The target was bacterial cysteine dioxygenase: MTRYVEMPSFVSALEEMAAHGVDRAGVQSYLEQTLIAPASLDPYVWYRSDRYTRNGIHKSEAFEILVLCWRPGHKAPIHGHEGELCWARVERGRLRFVDYRLVSEQPLVLEPSGPPVDGAVGHVDGPADLHSVENCEQFGESAVTLHVYSRPYPECDIYDLERGERRRVRMTYDTVAEKLES

The starting binder was a nanobody, numbered sequentially along its chain: QVQLVESGGGLVQAGGSLRLSCAASGRIEDPFVMGWFRQAPGKEREIVGAIRAKTTMKYYADSVRGRVTISRDYAQNTVYLQMNSLKPEDTAVYYCAAPDRVYSGDIDVAEDYDYWGQGTQVTVSS

All structures and binding changes described here were computed, not measured.

The first mutant combined I51P in CDR2 with D108F in CDR3, and the pair appeared to impair predicted binding severely. The binder's Ile51 had only grazed target Trp46, whereas its Asp108 had rested against target Arg48 and hydrogen-bonded to Ser49. Phenylalanine cannot form such side-chain bonds, and proline restricts the backbone. Either might have been responsible, but the mutant could not be placed reliably on the target, and the starting design was kept.

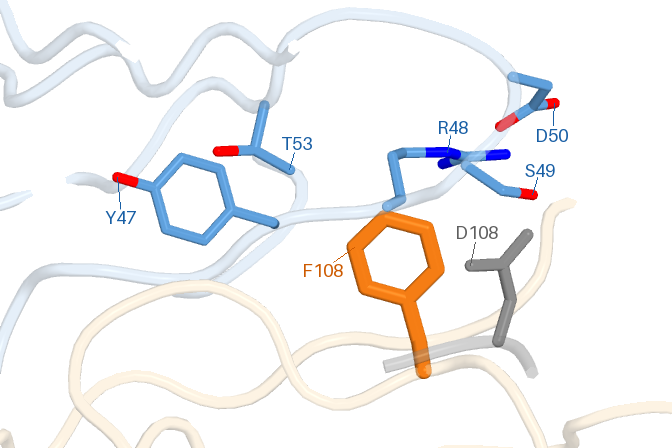
D108F is shown with the mutant laid onto the earlier pose near target Arg48, Ser49 and Asp50, with the old side chain gray, the new one orange and target residues blue. The close-ups each come from a single predicted structure, whose polar contacts are dashed; a bond that most other predictions lack is treated as absent in the text.

In the mutant carrying S104N and I107F, both in CDR3, predicted recognition of the target was about equal to that of the starting design. The binder's Asn104 kept the backbone hydrogen bond to target Arg71. Its Phe107 kept the backbone pairing with target Tyr47 and added contact with Arg48, while a few contacts elsewhere lapsed. Bonds made by the backbone can survive a change of side chain, which may explain the tolerance. Neither edit was retained.

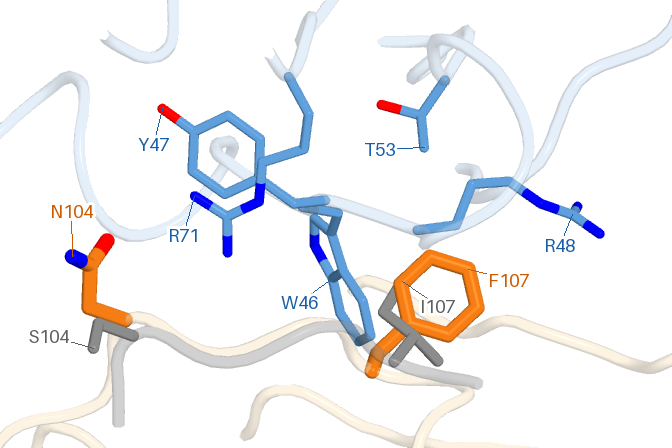
I107F and S104N are shown with target Trp46, Tyr47, Arg48 and Arg71.

Next came K58R in CDR2 with D108T: modelled binding deteriorated sharply. The binder's Lys58 had formed a salt bridge with target Glu181 and a backbone bond with Val176. Arginine preserved the positive charge, whereas threonine removed the negative charge beside target Arg48. With no dependable pose for the mutant, the cause remained uncertain, and both edits were discarded.

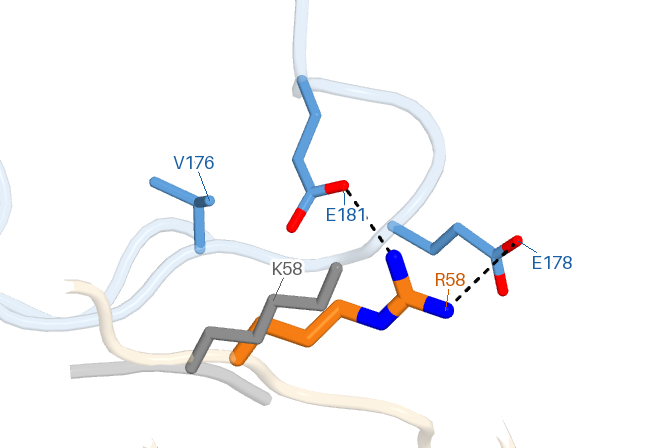
K58R is shown with target Val176, Glu178 and Glu181.

Against the starting design, the CDR3 pair S104D and G105I likely won on predicted binding. The binder's Ser104 and Gly105 had both hydrogen-bonded to target Arg71 through their backbones. Asp104 now formed a salt bridge with that arginine, Ile105 lightly touched it and Tyr47, and the binder's Tyr103 gained contact with target Asp42. Charge pairing was a plausible source of the gain, although the two edits were not separated here. This mutant became the best design so far.

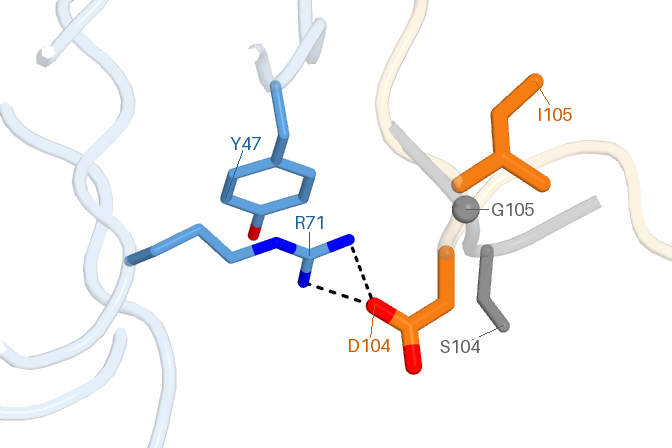
S104D and G105I are shown with target Tyr47 and Arg71.

With M57W in CDR2 and D106W in CDR3, the binder was expected to bind much less tightly. Its flexible Met57 had fitted among target Tyr44, Trp46, Asn55 and the stretch from Thr175 to Ala177, but tryptophan retained only Trp46 and Thr175. The binder's Trp106 lay against target Tyr47 and Arg71, losing the aspartate's salt bridge to Arg71 and its contacts with Arg48 and Ser49. The rigid rings probably fitted poorly at one or both sites, and neither was kept.

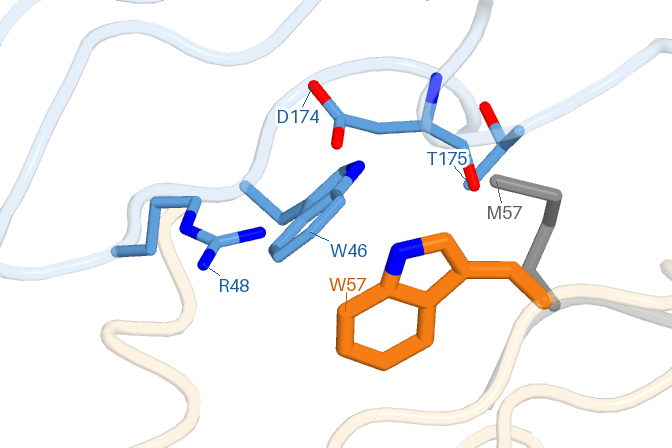
M57W is shown with the old binder laid onto the new pose, near target Trp46, Arg48, Asp174 and Thr175.

Introduced into the best design so far, the CDR2 edits R52F and Y59H produced a large loss in computed binding. The binder's Arg52 had lain against target Pro43 and Trp46 while hydrogen-bonding to the backbone of Val45. Phenylalanine, which has no side-chain donor, touched only Trp46 and Thr175. The binder's His59 gained a hydrogen bond to the backbone of target Asp174 but lost Thr175. Its Ala50 and Met57 also left target Trp46, suggesting a wider disturbance, and the mutant was set aside.

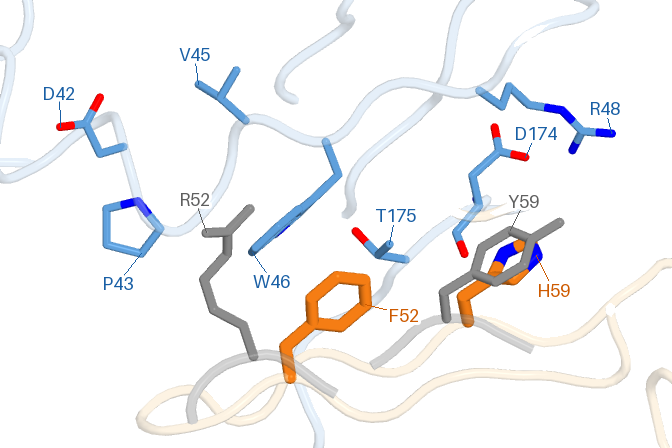
R52F and Y59H are shown with target Pro43, Val45, Trp46, Asp174 and Thr175.

R52T together with D104S appeared to impair modelled binding. The binder's short Thr52 still touched target Trp46 but no longer reached Pro43 or Val45. Restoring serine at binder position 104 exchanged the salt bridge to target Arg71 for a hydrogen bond, and the binder's Lys58 lost its bonds to target Val176 and Glu181. Both edits gave up a charged side chain that had been bonded to the target, so either could have contributed. Neither was adopted.

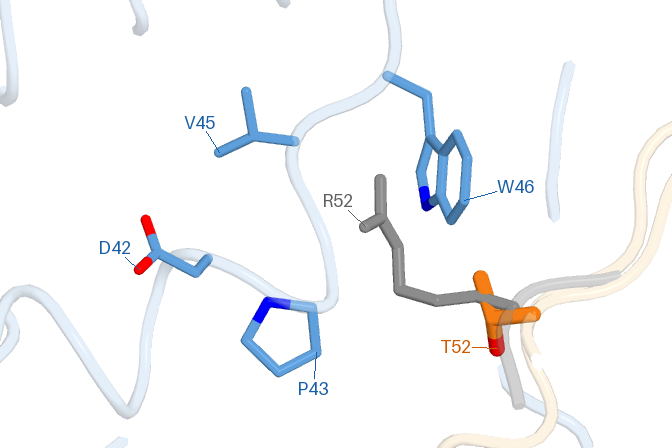
R52T is shown with target Asp42, Pro43, Val45 and Trp46.

In the T56G and K58T mutant, predicted recognition was improved over the best design so far. In CDR2, the binder's Thr56 had hydrogen-bonded to the backbone of target Glu178, and Lys58 had bonded to Val176 and Glu181. Both replacements barely met the target, although the binder's Lys54 gained contact with target Pro43. The contacts did not explain the improvement, but they suggested that the bonds to this end of the target were dispensable. Both edits were carried forward.

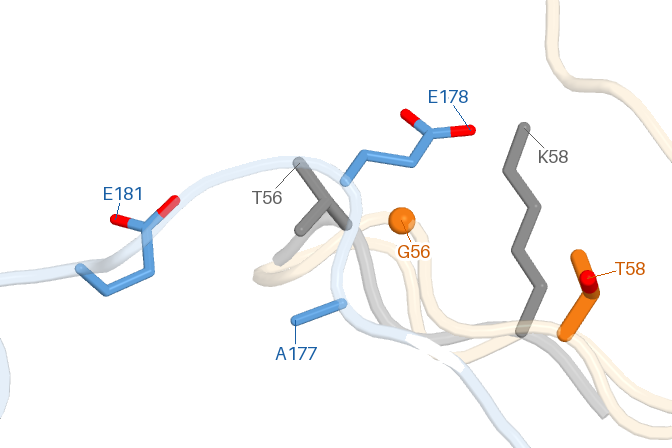
K58T and T56G are shown with target Ala177, Glu178 and Glu181.

P99T and Y103R were then made in CDR3: computed binding fell steeply. Neither proline nor threonine at binder position 99 touched the target consistently. The binder's Tyr103 had rested on target Asp42, yet arginine found no lasting partner despite its complementary charge. The binder's Lys54 and Thr55 also lost target Pro43 and Tyr44, respectively. Removing the ring, or the proline that may have shaped the loop, could have unsettled this edge of the interface. Both edits were dropped.

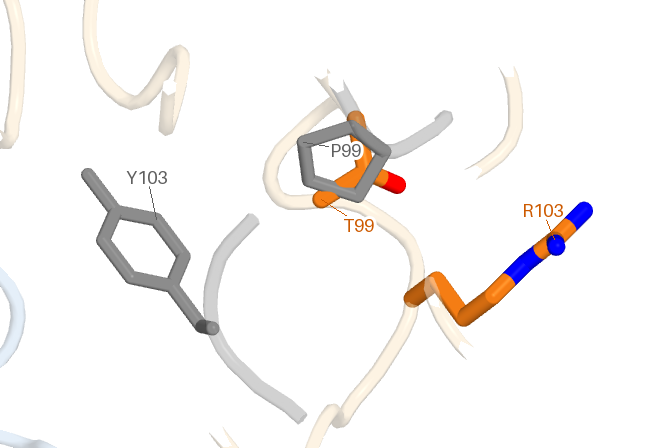
Y103R and P99T are shown with the old binder laid onto the new pose and no target residue close enough to be drawn.

Against the best design so far, D104W with D106Q likely lost heavily on predicted binding. Both binder aspartates had formed salt bridges with target Arg71. Trp104 merely brushed target Tyr47, while Gln106 stayed against Ser49 and Arg71 with no charge to offer. Losing both ion pairs was the probable cause, and the aspartates were kept.

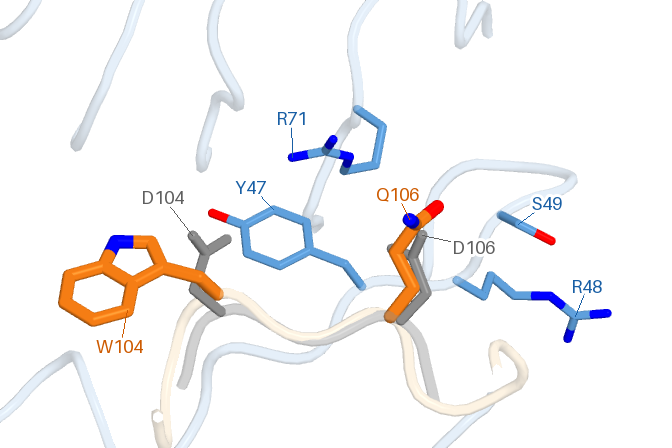
D106Q and D104W are shown with target Tyr47, Arg48, Ser49 and Arg71.

With K54Y in CDR2 and Y103K in CDR3, the binder was expected to bind less tightly. Its Lys54 had touched target Pro43 and Glu181, and its Tyr103 had touched Asp42, but neither replacement held a stable contact. As with arginine earlier, a positive charge at position 103 did not engage the aspartate, hinting that the ring suited this site better. The mutant was not taken further.

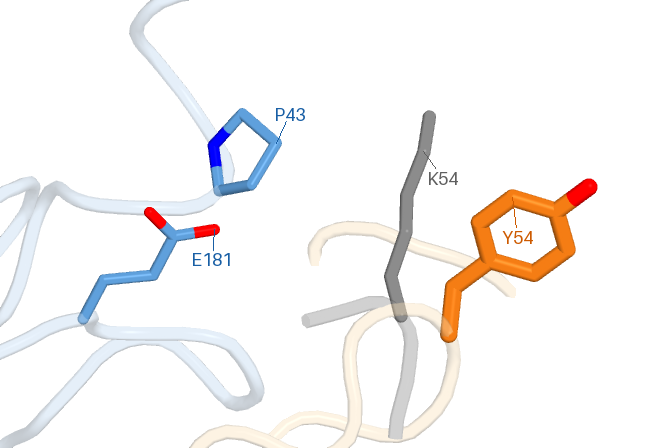
K54Y is shown with target Pro43 and Glu181.

Introduced together, K54R and D108Y produced a large drop in modelled binding. The binder's Arg54 gained a salt bridge to target Glu181 but left Pro43. Its Tyr108 hydrogen-bonded to target Arg48 but gave up the aspartate's bonds to Ser49, and its Tyr59 lost a hydrogen bond to Arg48. The new bonds apparently could not make up for those lost, and both edits were abandoned.

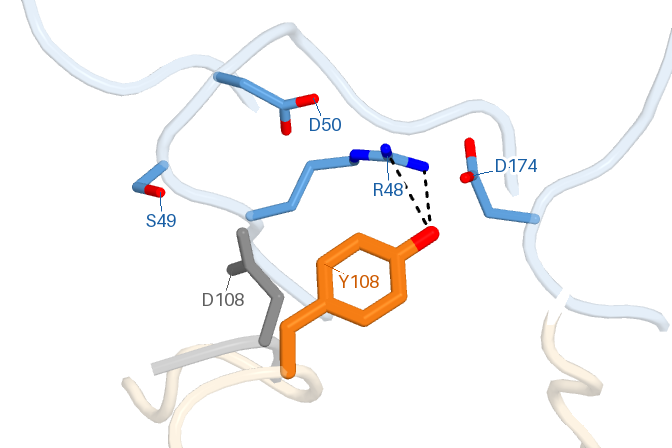
D108Y is shown with target Arg48, Ser49, Asp50 and Asp174.

V33T in CDR1 with I107V in CDR3 appeared to improve predicted binding. The binder's Val33 had lacked a steady contact in the best design so far, and Thr33 just reached target Trp46. The binder's Val107 kept the backbone pairing with target Tyr47 while lying against Trp46 and Arg48, and its Tyr59 gained contact with Trp46. These small changes may have let the binder settle more closely around the tryptophan, though neither could be credited alone. Both were carried forward.

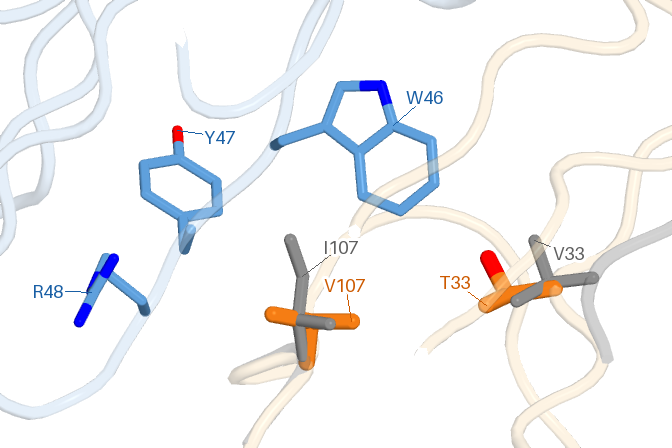
I107V and V33T are shown with target Trp46, Tyr47 and Arg48.

In the R52Y and D106E mutant, computed recognition was far poorer than in the best design so far. The binder's Tyr52 still covered target Pro43 and Trp46 but lacked the arginine's hydrogen bonds to the backbone of Pro43 and Val45. Its Glu106 kept the salt bridge to target Arg71 but lost Arg48, and its Ile105 lost a backbone bond to Arg71. Preserving bulk at one site and charge at the other was seemingly not enough, and neither edit was kept.

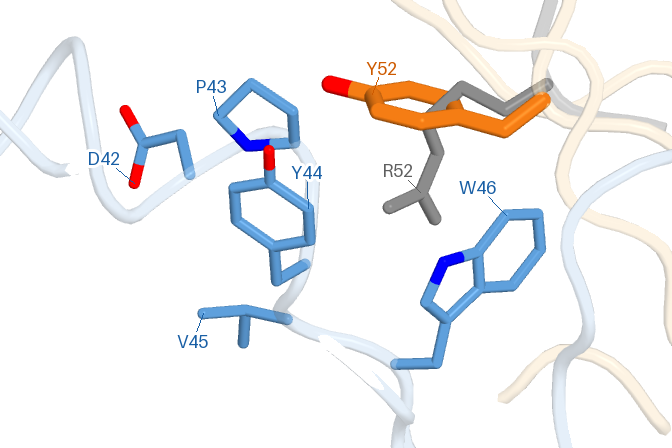
R52Y is shown with target Pro43, Tyr44, Val45 and Trp46.

K54F was paired with D108L: predicted binding weakened greatly. The binder's Phe54 rested on target Pro43, where the lysine had only skimmed Glu181. Its Leu108 touched target Arg48 but could not hydrogen-bond to Ser49, and binder Tyr59, Ile105 and Val107 each lost a contact. Every replacement of Asp108 had accompanied a large loss, which pointed to its importance, although none was tested alone. Both edits were rejected.

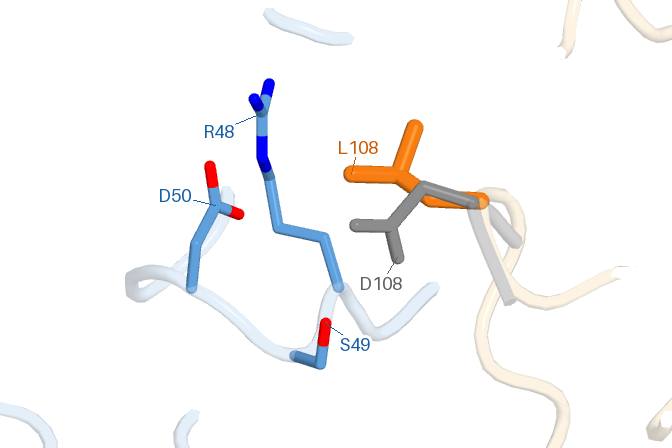
D108L is shown with target Arg48, Ser49 and Asp50.

The best design overall carried V33T, T56G, K58T, S104D, G105I and I107V. It had a confidently modelled interface and was predicted to bind far better than the starting nanobody: QVQLVESGGGLVQAGGSLRLSCAASGRIEDPFTMGWFRQAPGKEREIVGAIRAKTGMTYYADSVRGRVTISRDYAQNTVYLQMNSLKPEDTAVYYCAAPDRVYDIDVDVAEDYDYWGQGTQVTVSS

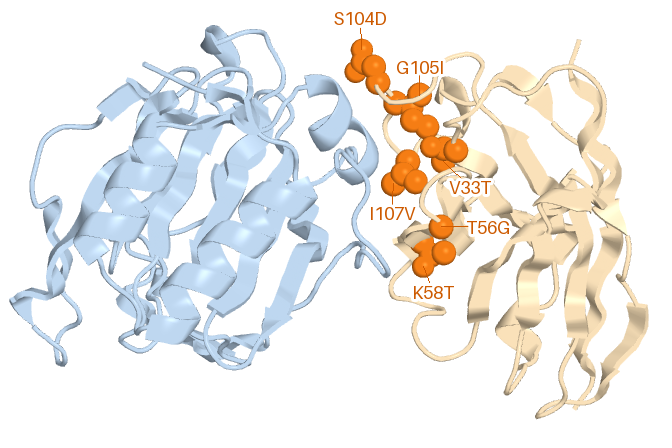
The final complex is shown with the target pale blue, the binder pale orange and the side chains that differ from the start as orange spheres.

The predictions favored a binder that enclosed target Trp46 with Ala50, Arg52, Met57, Tyr59 and Val107. Binder position 52 was best served by arginine, which could reach the backbone of target Pro43 and Val45, and position 57 by flexible methionine. Position 107 suited a hydrophobic residue whose backbone paired with target Tyr47. Tyrosines at 59 and 103 met target Arg48 and Asp42, respectively. Short acidic side chains were favored in CDR3, with Asp104 and Asp106 pairing with target Arg71, and Asp108 bonding to Ser49 despite the like charge of nearby Asp50.

Because edits came in pairs, these preferences remained inferences. The predictions argued against replacing Arg52, Asp106 or Asp108, placing tryptophan at 57 or 104, or putting a positive charge at 103. They gave little reason to pursue bonds to target Glu178 and Glu181, since small residues at binder positions 56 and 58 fared better without them.